# A minibinder on a DinB-like protein from Cytophagales

The surface covered by the binder was a mix of helices and loops on a DinB-like domain-containing protein from Cytophagales. It offered exposed nonpolar side chains alongside histidines, lysines and arginines. The binder was a 93-residue minibinder with three helices.

Target sequence: MEERDPATTNGPITPEERTYVVDTLLATRDALRQAVSGLSDDQQRYKTAPDRWSITACMEHIYLVERGISKAIHTAMLAPADPDRRMAIKVSDLFVIKAVRSRGVTIPAPTPFVPTGRFADVPSALEAFEQQRAATLTFAETAAADMRVHFFEHPVLGTLDAYQALLVIASHGERHRKQIEEIKASTAFPA

Starting binder: DDDFDNISNEELKEAFKLVLKKLKQYIEENDDDDDDDDDDFDSDDDDDDDDDEIEVFKILYNLFKDPFIADWDGEPTDETREGLILFLLIFTN

This is the structural model for those sequences.
Amino acid sequence: MEERDPATTNGPITPEERTYVVDTLLATRDALRQAVSGLSDDQQRYKTAPDRWSITACMEHIYLVERGISKAIHTAMLAPADPDRRMAIKVSDLFVIKAVRSRGVTIPAPTPFVPTGRFADVPSALEAFEQQRAATLTFAETAAADMRVHFFEHPVLGTLDAYQALLVIASHGERHRKQIEEIKASTAFPA
Amino acid sequence: DDDFDNISNEELKEAFKLVLKKLKQYIEENDDDDDDDDDDFDSDDDDDDDDDEIEVFKILYNLFKDPFIADWDGEPTDETREGLILFLLIFTN
Repeated sequence: MEERDPATTNGPITPEERTYVVDTLLATRDALRQAVSGLSDDQQRYKTAPDRWSITACMEHIYLVERGISKAIHTAMLAPADPDRRMAIKVSDLFVIKAVRSRGVTIPAPTPFVPTGRFADVPSALEAFEQQRAATLTFAETAAADMRVHFFEHPVLGTLDAYQALLVIASHGERHRKQIEEIKASTAFPA
Repeated sequence: DDDFDNISNEELKEAFKLVLKKLKQYIEENDDDDDDDDDDFDSDDDDDDDDDEIEVFKILYNLFKDPFIADWDGEPTDETREGLILFLLIFTN
């Protein structure tokens, strides 16, 4: 209902909030691992159309975005705590989850954002992803500093706190897990 | 090793305008899409998510147009450029 007011917001994330984000990061990791399990080489490289992504490309993209956001979180946590910046937050936790997870608006990525083939296959992309997710989980599980007073600036979404940035990571992973299942469900997907 | 320096400001502007157009179209097409005539109302919560999703995208649309109008009529700042790149990474494809 009402945005959190930085002047009235107190304390770090609740135990329930910490449990939620940790469990969601674990569940999306496990769901992604399961979604890409057992794929043949042809299945890993298959594209539904020439300008659409393969499953390997989806995993590369998930990894790179999580790495970028994790770097932004690290930078935010090194900056001094700034409770007054909470007044600049325009979006709720739930808004972040729903907006990032949704595939209701899809646009082909511009060419520079198309995965470049960094990984030869799904197992190599998955390994990099799982190493990155392990670091993300360690932060989410063990961070003692108050995530709610450290911030990530997004020129469109506005100010996000570091907890909301973790929600972006998990929701983005789920967005592309849905995409992977769409590829697997296509009629020409190799047997 | 993301080499996003190769993306021109014109490519970013065009991509951002396309996202705004798609959001507006989505909102117009789905503003009253609560009719799942053929679904049984047993354990499916997708209808509730769809209603919340429309409101979420209305909020997102208003957030997008405000920074774009205020900042993009001139040359984007480095912060705006970086944020738009990250947004496009998260919300495209």

All structures were computed, and so was every verdict on whether binding rose, fell or held steady. Each variant was built on the best design so far, called the reference, and compared with it.

## 1. L63I, L89E, F91V

Together, L63I, L89E and F91V were predicted to be strongly deleterious, and no reliable complex emerged. In the starting binder, Leu63 lay against the target's Phe95 and Leu157, Leu89 against its His61 and Phe113, and Phe91 against its Ala99 and Val100. Glutamate put a charge at a largely nonpolar contact and valine removed a broad ring. Either could have mattered, as could the altered branching at position 63.

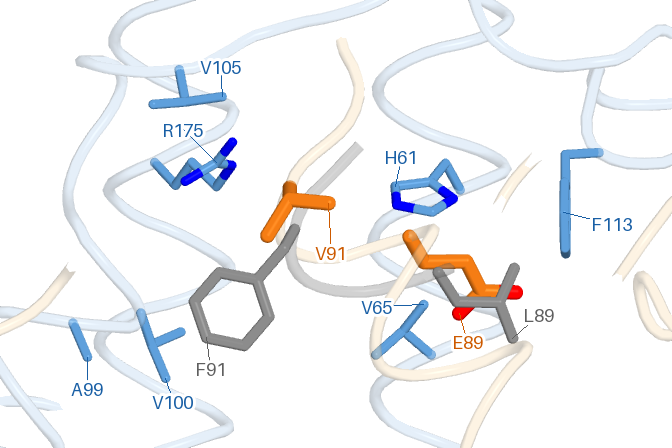
L89E and F91V near target His61, Val100 and Phe113, with old side chains in gray, new ones in orange and target residues in blue. The close-ups each come from a single predicted structure, whose polar contacts are dashed; a bond that most other predictions lack is treated as absent in the text.

## 2. D52G, I85W, I90L

The variant with D52G, I85W and I90L was predicted to bind more weakly, and its placement was uncertain. Binder Asp52 had formed a salt bridge with target Lys98, which glycine cannot do. Binder Ile85 had touched target Phe113, while Ile90 nestled among the target's Val100, Val168 and His172. Tryptophan's bulk or leucine's different shape may have fitted poorly, but the effects could not be separated.

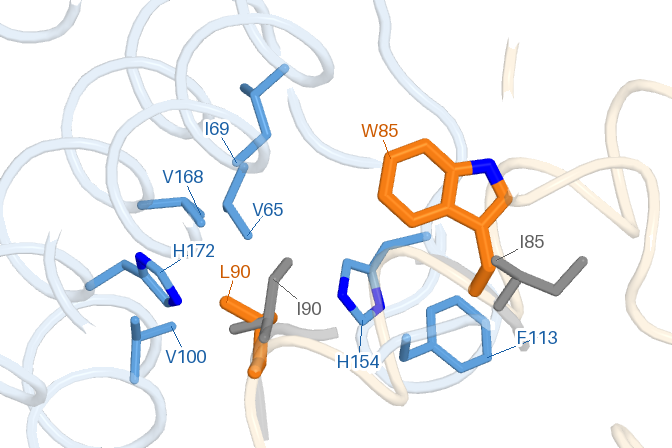
I90L and I85W with target Val100, Phe113, Val168 and His172.

## 3. D44T, T80G, N93Q

Combining D44T, T80G and N93Q gave a predicted gain. The binder's terminal Asn93 had rested on target Trp53 and made backbone hydrogen bonds with target Arg103 and Ile107. Gln93 kept these and added hydrogen bonds to the target's Arg52 and the backbone of its Asp51, plausibly because its amide reached one carbon further.

Binder position 44 made no lasting contact, and position 80 only grazed target Pro155 before and after. N93Q was thus the likeliest contributor, though never tried alone. Elsewhere, binder Phe91 moved off target Ala99 and Val100. This variant became the reference.

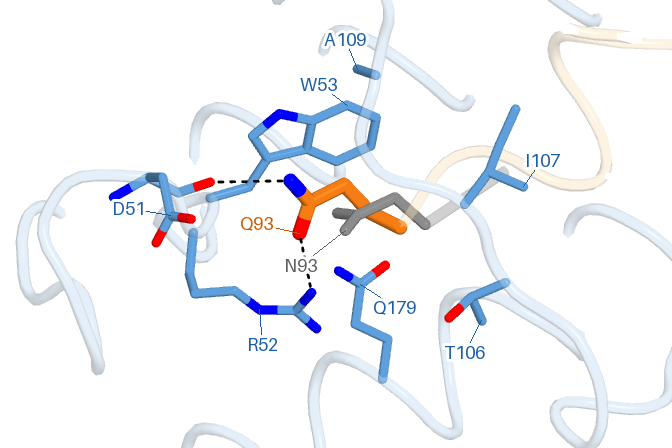
N93Q beside target Asp51, Arg52, Trp53 and Ile107.

## 4. N6K, V19P, S43A

A large predicted loss followed N6K, V19P and S43A, with no dependable binding pose. Binder Asn6 had only brushed target Pro112 and Ser43 had no stable partner, whereas Val19 packed against target Ile107. Proline lacks the backbone NH that a helix relies on, so it may have distorted the binder's first helix.

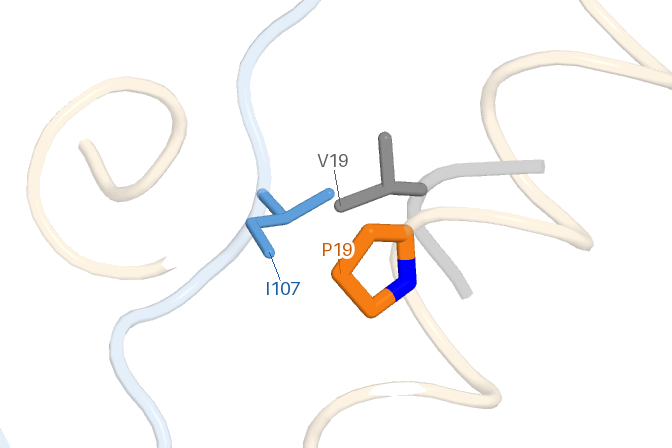
V19P next to target Ile107.

## 5. L63R, L89F, F91L

L63R, L89F and F91L were predicted to weaken binding greatly, and the model could not place the binder with confidence. In the reference, binder Leu63 touched target Lys90, so arginine may have brought like charges together. Binder Leu89 sat against the target's His61, Val65 and Phe113, and Phe91 against its Val105. Both replacements there were hydrophobic, but may have had the wrong shape.

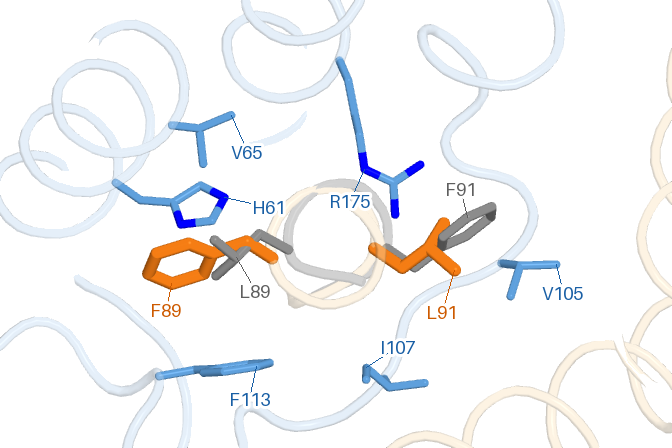
L89F and F91L among target His61, Val65, Val105 and Phe113.

## 6. D66W, L84F, F87L

The swaps D66W, L84F and F87L were predicted to be highly deleterious, leaving no trustworthy pose. Binder Asp66 had been at the edge of the interface near target Lys90. Binder Leu84 had covered target Pro155, and Phe87 the target's His154 and Leu157. Adding two rings and removing another may have spoiled the fit against this loop.

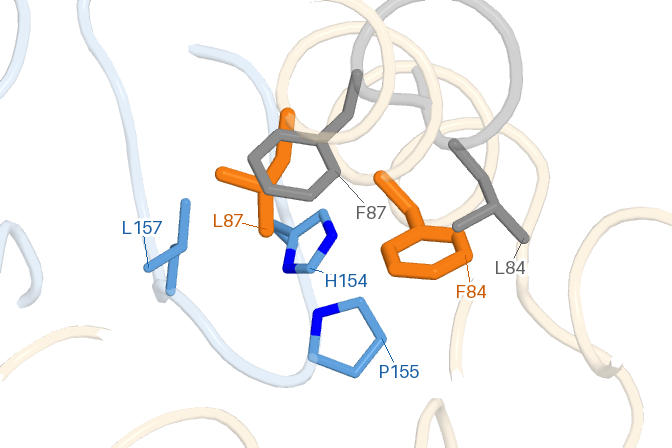
F87L and L84F against target His154, Pro155 and Leu157.

## 7. K22E, F87L, F91M

With K22E, F87L and F91M, the binder was predicted to bind more weakly. Binder Glu22 packed against target Ile107, which the lysine had only skimmed. Binder Leu87 kept target His154 but traded Leu157 for Val156. Binder Met91 lost the phenylalanine's contact with target Val105 and its backbone pairing with Ile107, and its backbone bonded to target Arg175 instead. The two lost rings offered a plausible explanation, although neither swap was isolated.

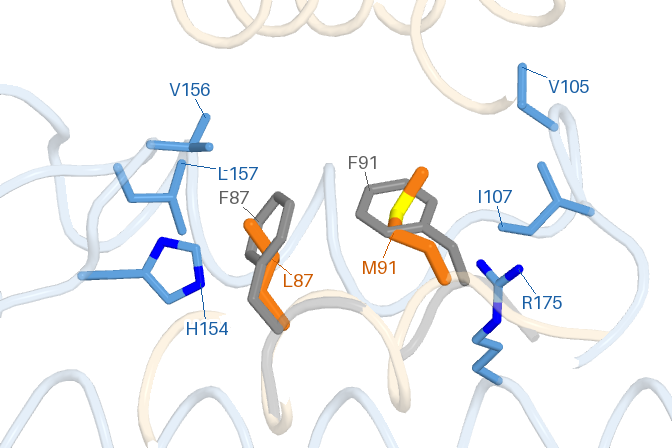
F91M and F87L with target Val105, Ile107, His154, Val156, Leu157 and Arg175.

## 8. A15L

On its own, A15L was predicted to be deleterious. Binder Leu15 pressed against target Ile107 and Pro110, which alanine had scarcely reached, and binder Glu11 and Lys22 gained hydrogen bonds. However, binder Asp3 lost its salt bridge to target Arg118, Phe4 left target Leu64, and Glu11 left target Pro112. The leucine may have shifted the binder's N-terminal region, so that filling one gap cost contacts elsewhere.

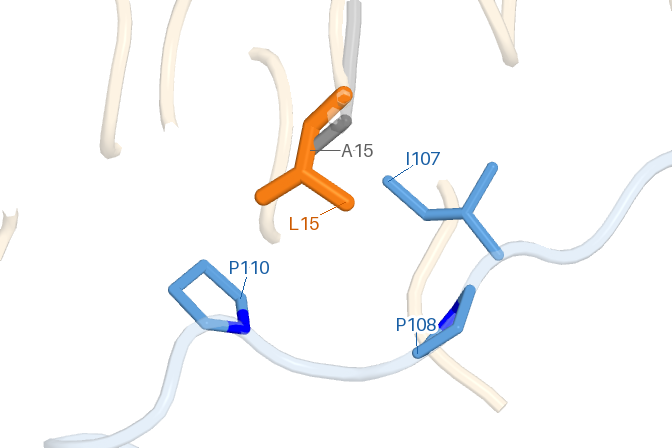
A15L facing target Ile107, Pro108 and Pro110.

## 9. L89R, I90E, F91I

L89R, I90E and F91I produced a large predicted loss and no credible pose. In the reference, binder Leu89 met the target's Val65 and Phe113, Ile90 its Val100 and His172, and Phe91 its Val105. Burying charged groups is costly because they must shed water, which probably counted against the arginine and glutamate. The ring at position 91 was also gone.

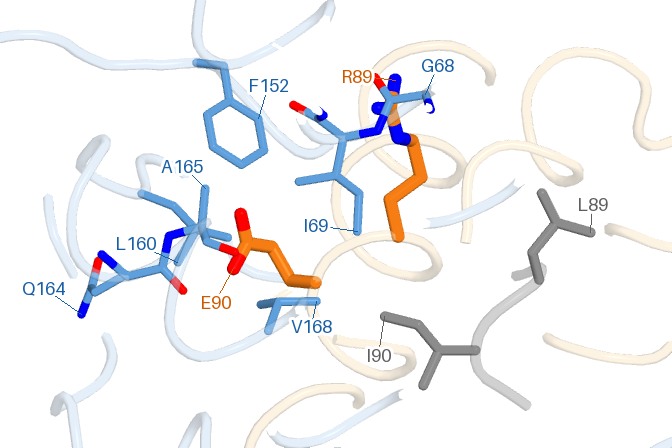
I90E and L89R, with the variant laid onto the earlier design's pose, near target Ile69, Phe152 and Val168.

## 10. P67A

The single swap P67A was predicted to be beneficial. Binder Pro67 had no persistent contact with the target, whereas Ala67 packed against target Val156. Alanine also suits a helix better than proline, so it may have let this part of the second helix settle against the target's loop. The swap was carried forward into the reference.

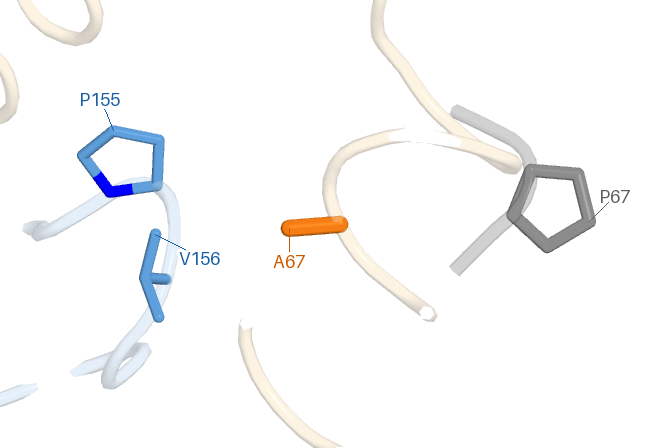
P67A by target Pro155 and Val156, with the old binder laid onto the new pose.

## 11. D2I, D40N, G83Q

Tighter binding was predicted for D2I, D40N and G83Q. Binder Asp2 had lacked a steady partner, but Ile2 lay on the target's nonpolar Leu64 and Phe113. Binder Gly83 had offered a backbone hydrogen bond to target His154, and Gln83 instead laid its side chain against target Phe152 and His154. Position 40 stayed out of the interface.

The new packing apparently outweighed the loss of binder Asp3's salt bridges to target Arg67 and Arg118, and of Phe4's contact with target Leu64. No swap could be credited individually, and all three entered the reference.

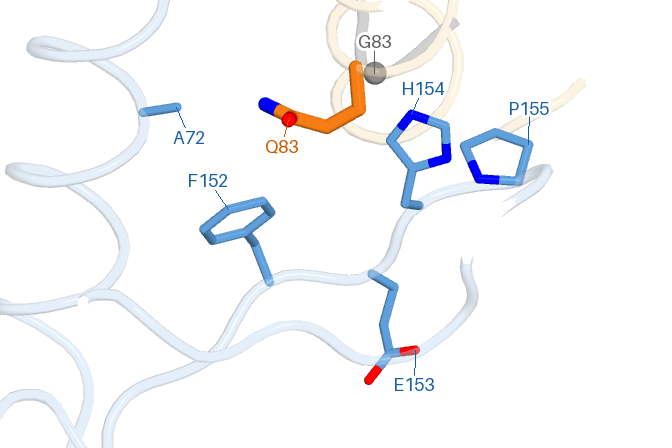
G83Q alongside target Phe152, Glu153 and His154.

## 12. V56I, L88V, F91N

V56I, L88V and F91N were predicted to bind much more weakly as a set. Binder Ile56 kept valine's contacts with target Phe95, Lys98 and Ala99, and Val88 gained target Phe113. Binder Asn91 retained the backbone pairing with target Ile107 and added a backbone bond to Arg175. These local contacts did not explain the loss. Further away, binder Ile2, Leu63 and Ala67 came off target Phe113, Phe95 and Val156 respectively, suggesting a wider shift in fit.

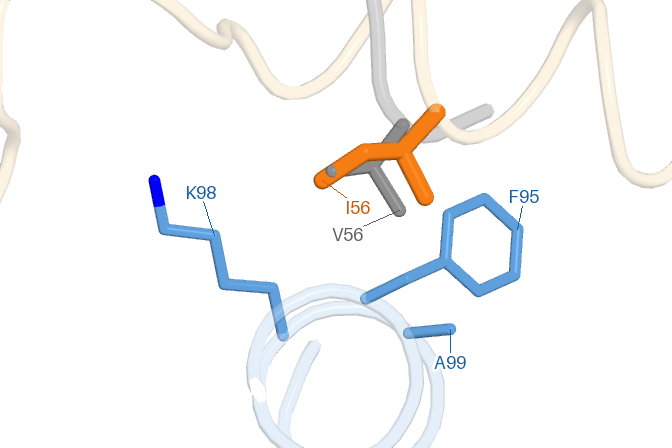
V56I against target Phe95, Lys98 and Ala99.

## 13. D1K, L60I, L89M

The predicted loss from D1K, L60I and L89M was large. Binder Asp1 had formed salt bridges with target Arg67 and Lys71, and Lys1, now of like charge, hardly touched them. Binder Ile60 kept target Phe95 and added Ala99, while Met89 preserved leucine's contacts and added packing on target His61. The charge reversal was the most visible suspect, since binder Ile2, Asn6 and Ile7 also lost contacts, but the other swaps were not cleared.

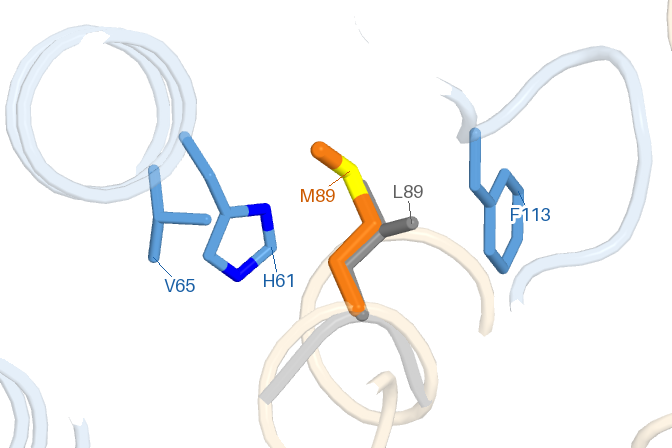
L89M with target His61, Val65 and Phe113.

## 14. F16V, F64V, L89P

The combination F16V, F64V and L89P was predicted to be severely deleterious. Both binder phenylalanines had packed on target Val156. The smaller Val64 still did, but Val16 no longer reached it. Binder Pro89 stayed against target Val65 and Phe113 yet lost the backbone hydrogen bond to His61. Thinner packing and a proline in the third helix could both have contributed.

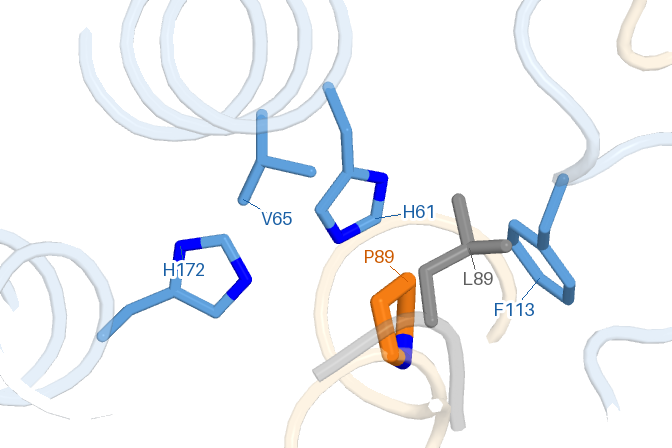
L89P near target His61, Val65, Phe113 and His172.

## 15. A15I, V19L, F57Y

A15I, V19L and F57Y were predicted to be neutral, so the reference stood. Binder Ile15 reached target Pro110, and Leu19 kept valine's contact with target Ile107. Binder Tyr57 preserved the ring's packing on target Ser102, Gly104 and Val105, and added hydrogen bonds to Ser102 and the backbone of the other two. Those bonds may only have replaced bonds to water, or the swaps may have offset one another.

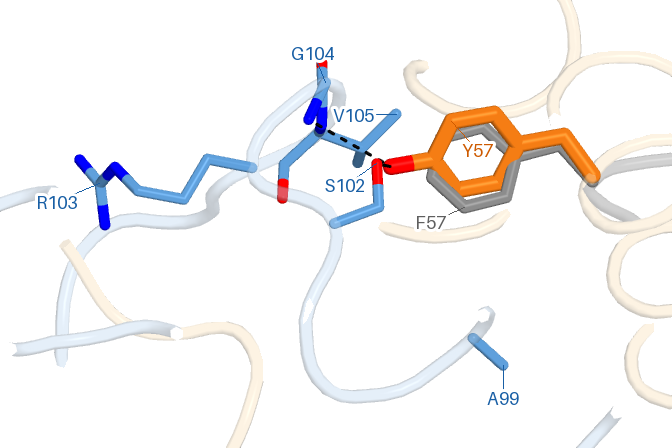
F57Y beside target Ser102, Gly104 and Val105.

## The resulting design

The best design was variant 11, which carried D2I, D40N, D44T, P67A, T80G, G83Q and N93Q. It was predicted to bind far more tightly than the start, and its interface was modelled with confidence.

Final binder: DIDFDNISNEELKEAFKLVLKKLKQYIEENDDDDDDDDDNFDSTDDDDDDDDEIEVFKILYNLFKDAFIADWDGEPTDEGREQLILFLLIFTQ

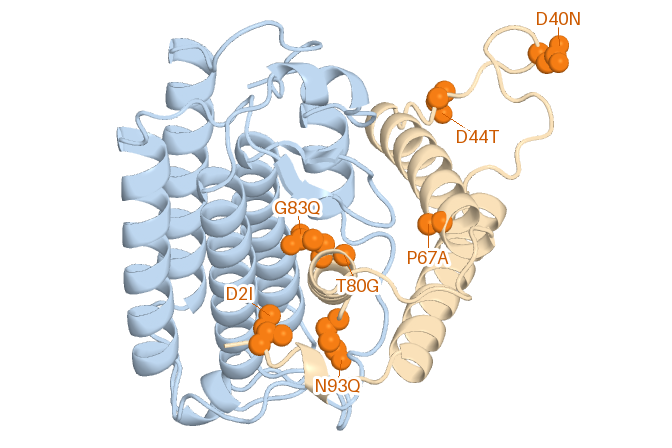
The whole final complex, with the target in pale blue, the binder in pale orange and side chains that differ from the start as orange spheres.

## What this target wants

The predictions favored a broad nonpolar interface. In the binder's third helix, this meant Phe87 on target His154, Val156 and Leu157, Leu89 on target Val65 and Phe113, and Ile90 on target Val100 and His172, followed by Phe91. Every variant that altered one of these lost predicted binding, even with hydrophobic replacements, though always alongside other swaps. Binder Val56, Ile59, Leu60 and Leu63 covered target Phe95, while Phe16, Phe64 and a small Ala67 gathered around target Val156. An aliphatic residue at binder position 19 met target Ile107.

At the edges, the favored designs had a hydrophobic residue at binder position 2, glutamines at 83 and 93, and aspartates at 1 and 52 facing the target's basic side chains. The predictions argued against helical prolines, charges at nonpolar contacts, a positive residue at binder position 1 and leucine at 15. Added contacts did not by themselves ensure a predicted gain.